Student: The target is an ester cyclase: MSELQDLVEELYRQFSEDDWADAERIFSPDVVTVAPGSEPLHGVEPFKAYAAGFHRAAPDARIALTQVVAESGTAIACEGVFSGTNTGPLVGPMGELPATGRSFELPFCDVFDVEEGKITSHRVYFDQMAFLGQLGLIPGQ
The starting nanobody, numbered sequentially, is: DVQLVESGGGLVQPGGSLRLSCAASESPIALDDMAWYRQGPGEQRELVAVIGIGGSPNYADSVKGRFTISRDNAKNMVYLLMSNLRPEDTAVYYCNRLFAGPWGQGTQVTVSS

Tutor: All structures and binding changes here come from computational predictions, not measurements.

Student: Do Y59L in CDR2 and G101E in CDR3 make the nanobody a weaker binder?

Tutor: No, a stronger one in the prediction, so this variant becomes the reference. Position 59 still grazes target Pro139 and Gly140, while Glu101 brushes target Gly92 as well as Pro93. Framework Tyr37 and Gln44 gain contacts with target Pro93 and Met94, though Trp103 loses a hydrogen bond there. Neither substitution clearly explains the gain.

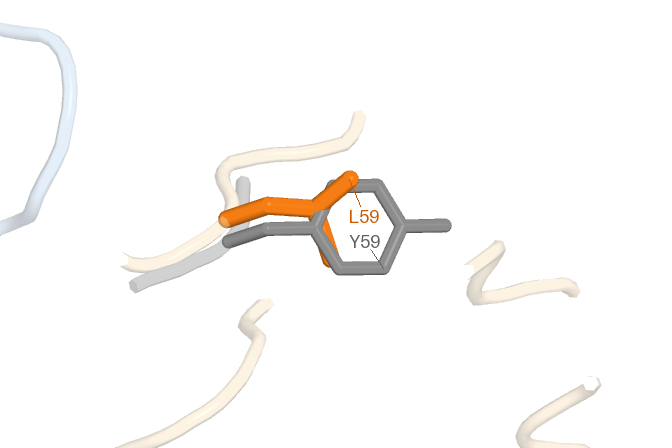
Y59L has no target residue close enough to draw; close-ups show old side chains gray, new ones orange and target residues blue. Dashes in these pictures mark polar contacts in a single prediction; a bond that most other predictions lack is treated as absent in the text.

Student: Is binding better after F99L and E101L in CDR3, or not?

Tutor: Not better; predicted binding is about unchanged, and the reference stays. Leu99 keeps the phenylalanine's contacts with target Pro93 and Leu132 but loses Leu90 and Gly92. Leu101 now rests against Pro93, perhaps compensating.

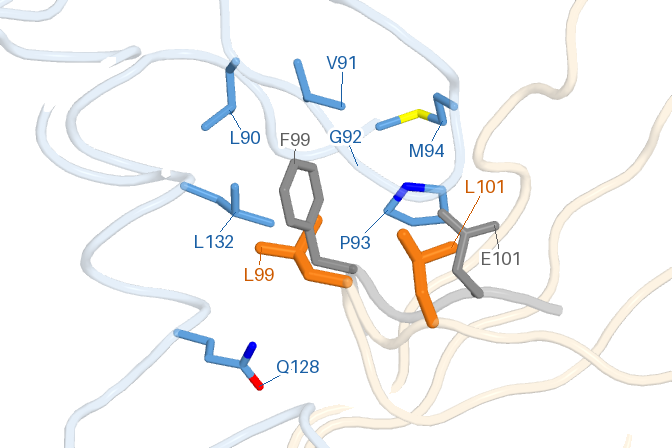
F99L and E101L, with target Leu90, Gly92, Pro93 and Leu132.

Student: Is the variant with N58R in CDR2 and L98V in CDR3 a weaker or stronger partner?

Tutor: Weaker, the model suggests. Leu98 lies against target helix residues Gln128, Met129 and Leu132, with a backbone hydrogen bond to Gln128. The shorter valine reaches only Leu132. Position 58 also trades target Ile138 for Pro139 and Gln141, so either substitution could be responsible.

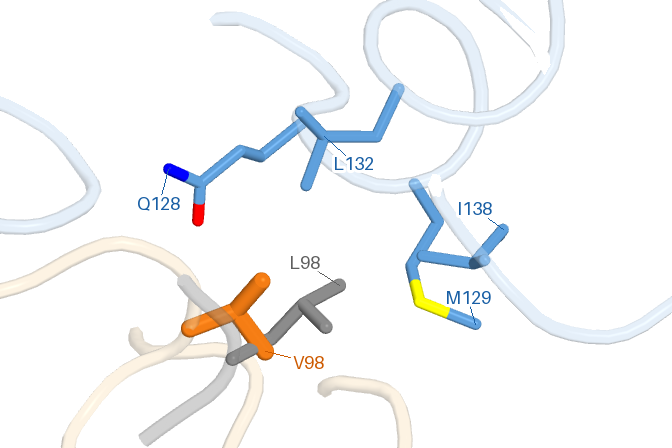
L98V, with target Gln128, Met129, Leu132 and Ile138.

Student: Do L98Y and F99L weaken binding?

Tutor: Yes, greatly, by prediction, and the model cannot place the nanobody reliably. Leu99 was tolerated in an earlier pair, so suspicion falls on tyrosine, whose ring and hydroxyl may fit poorly against the target helix.

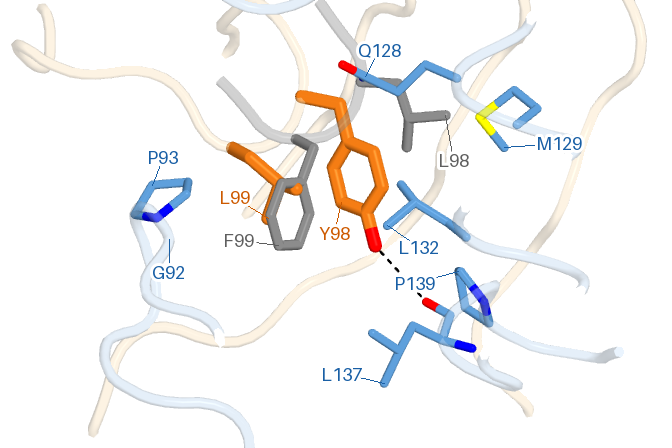
L98Y and F99L, with target Pro93, Gln128, Met129 and Leu132.

Student: Is binding better after L59I and L98F?

Tutor: No, it's predicted to be worse. Ile59 grazes the target as leucine does. Phe98 touches target Met129, Leu132 and Ile138 but loses Gln128 and its hydrogen bond, suggesting that hydrophobicity alone is not enough here.

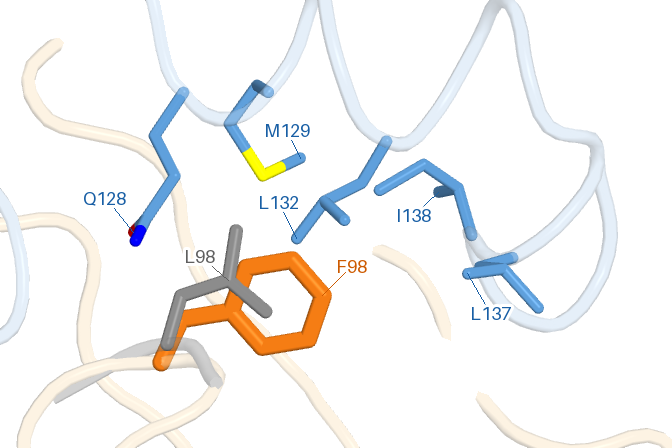
L98F, with target Gln128, Met129, Leu132 and Ile138.

Student: Does pairing F99M with A100I in CDR3 give a weaker or stronger partner?

Tutor: Stronger, the prediction says, and this becomes the reference. Flexible Met99 keeps target Pro93 and Leu132, exchanging Leu90 and Gly92 for Met94 and Gln128. Ile100 presses against target Gly37, which alanine only brushes. Framework Lys64 also gains a hydrogen bond to the target's Gly140 backbone. The two side chains may jointly fill the space better.

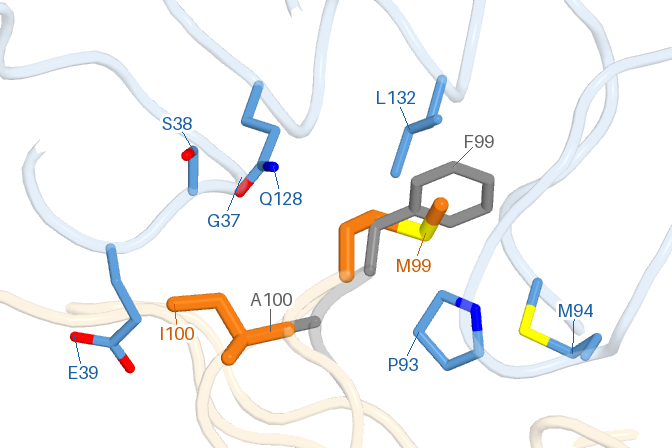
F99M and A100I, with target Gly37, Pro93, Met94, Gln128 and Leu132.

Student: Do D33E in CDR1 and L98Y make it a weaker binder?

Tutor: Yes, far weaker in the model, with no dependable binding arrangement. In the reference, Asp33 sits against target Met129, and Leu98 against Gln128 and Leu132. Both replacements are larger and could crowd that helix.

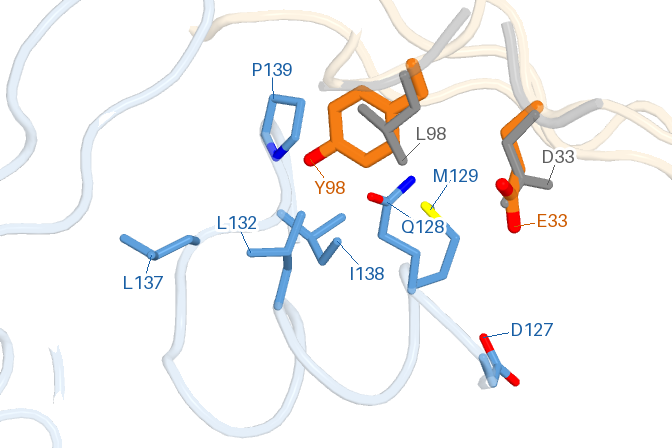
D33E and L98Y, with target Gln128, Met129 and Leu132.

Student: Is binding better after L59F and CDR3's R97L, or not?

Tutor: It's computed to be worse. Position 59 by now has a backbone hydrogen bond with target Gly140, which phenylalanine preserves. Uncharged Leu97, however, cannot keep arginine's salt bridge to target Glu39, and Lys64 loses its hydrogen bond. Those losses plausibly explain the decline.

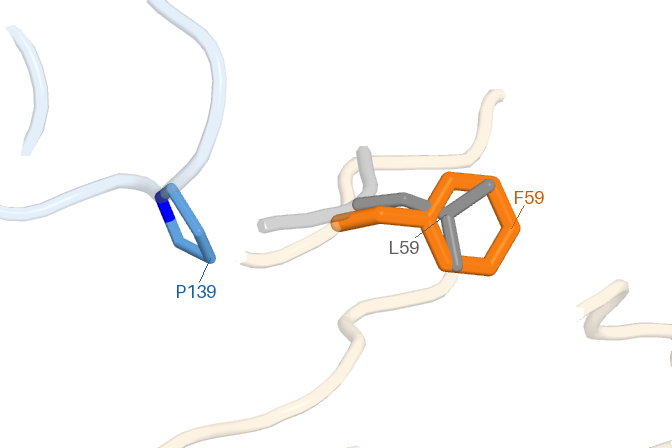
L59F, with target Pro139.

Student: Is the D33I, N58F variant a weaker or stronger partner?

Tutor: Much weaker, in the prediction, and its placement is uncertain. Asp33 and Asn58 are small polar residues touching target Met129 and Ile138. Bulkier hydrophobic replacements might seem to suit those neighbours, but one or both may not fit.

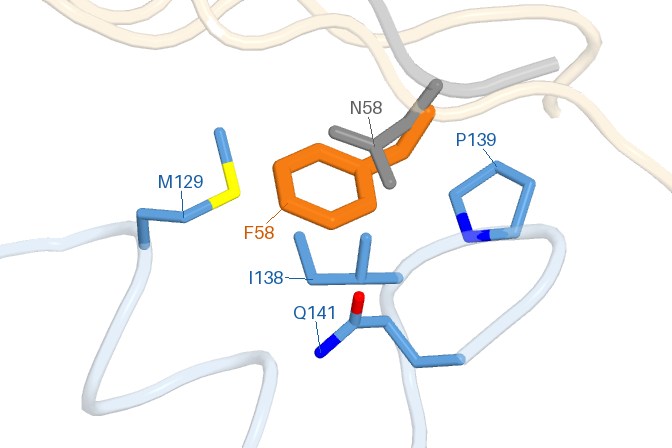
N58F, with target Met129, Ile138, Pro139 and Gln141.

Student: Do P28N in CDR1 and L59S weaken binding?

Tutor: No, they are predicted to strengthen it, giving a new reference. Position 28 makes no lasting target contact before or after, and Ser59 keeps the backbone bond to target Gly140. In CDR3, Met99, Ile100 and Pro102 gain target Leu90, Glu39 and Pro93 respectively, while Tyr37 loses Met94. The benefit may be indirect, through loop positioning.

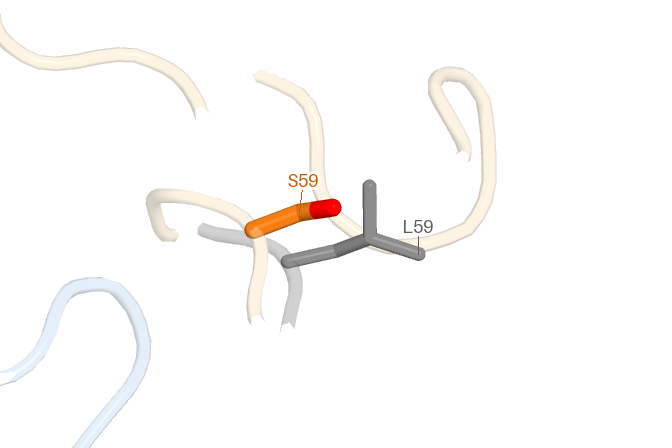
L59S, with no target residue near enough to draw.

Student: Is binding better after A30R in CDR1 and S59Y?

Tutor: No, the model expects worse. Position 30 stays without stable target contact. The restored Tyr59 only skims target Pro139 and Gly140, and both it and Lys64 lose their hydrogen bonds to Gly140. New framework contacts with target Met94 and Glu96 apparently don't compensate.

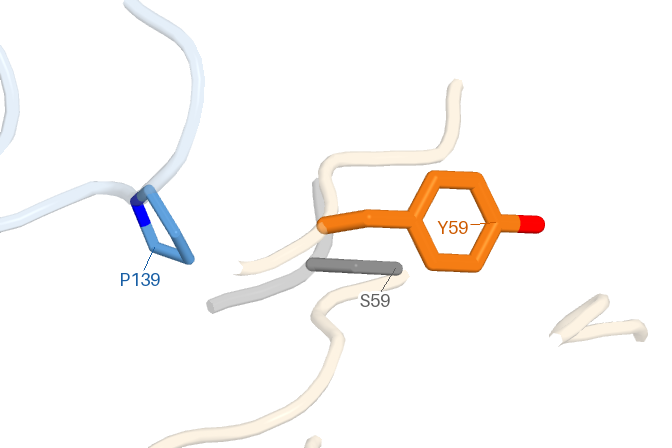
S59Y, with target Pro139.

Student: Do I100Y and E101W make a weaker or stronger partner?

Tutor: Weaker, as modelled. Tyr100 trades target Glu39 for Pro36 and hydrogen-bonds to Gly37's backbone, while Trp101 settles against target Gly92 and Pro93. Yet Met99, Pro102 and Lys64 each lose a contact, so the rings may gain their hold by displacing other residues.

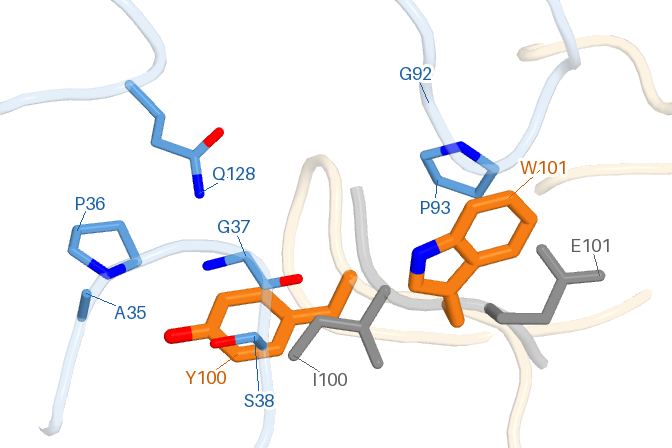
I100Y and E101W, with target Pro36, Gly37, Ser38, Gly92 and Pro93.

Student: Do L98Y and E101L make it a weaker binder?

Tutor: Yes, predicted binding falls sharply. Tyr98 exchanges target Gln128 for Met129, and Leu101 lies against target Pro93, while Met99 and Pro102 lose contacts with that target loop. Since Leu101 was tolerated in an earlier pair, tyrosine is again the likelier cause.

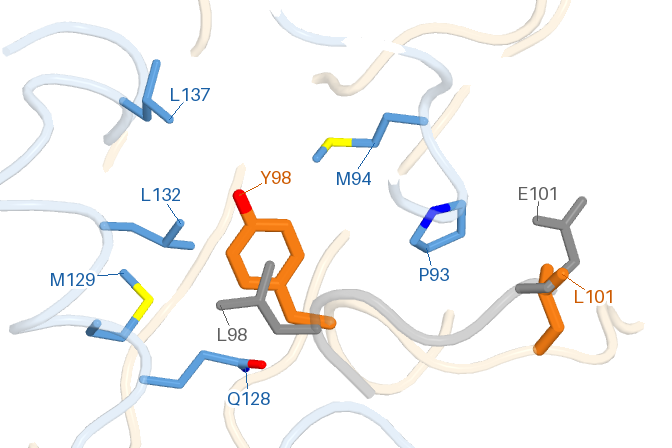
L98Y and E101L, with target Pro93, Gln128, Met129 and Leu132.

Student: Is binding better after N58L and L98I, or not?

Tutor: It's predicted to be far worse, with no trustworthy placement. Isoleucine matches leucine's size but branches nearer the backbone, which might spoil the fit against target Gln128 and Leu132. Losing Asn58's polar amide beside target Ile138 could matter too.

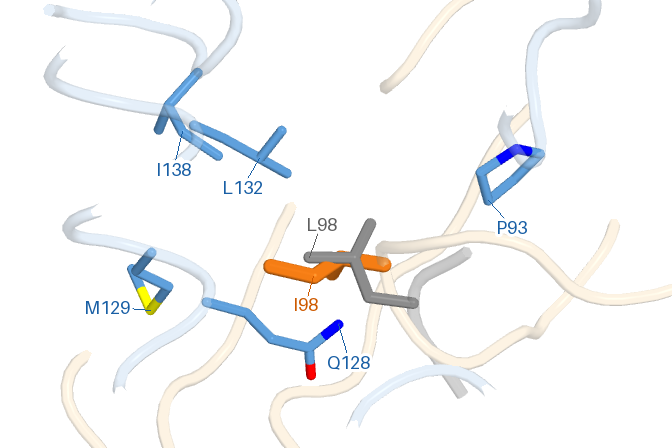
L98I, with target Gln128, Met129, Leu132 and Ile138.

Student: Is the D33P, L98Y variant a weaker or stronger partner?

Tutor: Far weaker, by prediction, and the model settles on no clear arrangement. Proline removes a charge beside target Met129 and constrains CDR1, but Tyr98 accompanies large drops without it, so proline's share is unknown.

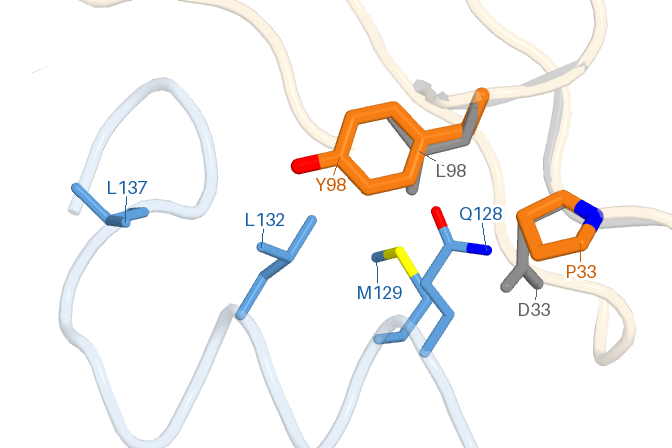
L98Y and D33P laid onto the earlier design's pose, with target Gln128, Met129 and Leu132.

Student: Do D33N and CDR3's P102L weaken binding?

Tutor: Yes, in the model. Asn33 keeps target Met129, and both it and Leu98's backbone gain hydrogen bonds to Gln128. But position 102 leaves target Pro93 for Glu39, framework Arg45 loses its bond to Pro93's backbone, and Met99 loses target Leu90 and Met94. Rigid Pro102 may help hold CDR3 against that loop.

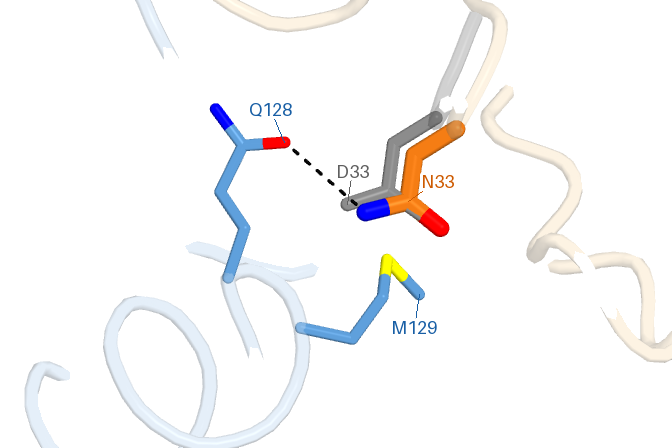
D33N, with target Gln128 and Met129.

Student: Which design is best overall?

Tutor: The reference reached with P28N and L59S. It differs from the start by P28N, Y59S, F99M, A100I and G101E, and is predicted to bind far better, with a confidently modelled interface.

Its sequence is: DVQLVESGGGLVQPGGSLRLSCAASESNIALDDMAWYRQGPGEQRELVAVIGIGGSPNSADSVKGRFTISRDNAKNMVYLLMSNLRPEDTAVYYCNRLMIEPWGQGTQVTVSS

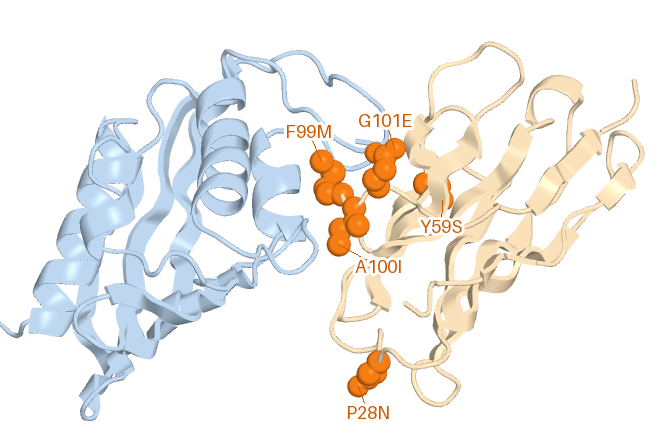
The final complex, with the target pale blue, the binder pale orange and side chains differing from the start as orange spheres.

Student: What does this target want from a binder?

Tutor: The predictions favor nonpolar, non-aromatic side chains in CDR3: Leu98 against target Gln128 and Leu132, flexible Met99 against Leu90, Pro93 and Met94, Ile100 along Gly37 to Glu39, and Pro102 on Pro93. They also favor small polar Asp33 and Asn58 beside target Met129 and Ile138, and Ser59 and Lys64 bonding to the target's Gly140 backbone. The nanobody's Tyr37, Arg45, Leu47 and Val50 complete the interface around target Pro93, Met94, Met129 and Pro139.

They disfavor replacing Leu98, especially with tyrosine, as well as changing Asp33 or Asn58 and placing large rings at both 100 and 101. Arg97 looks worth keeping, though its salt bridge is not seen in the final model. Because every variant pairs two substitutions, these preferences for individual positions remain inferences.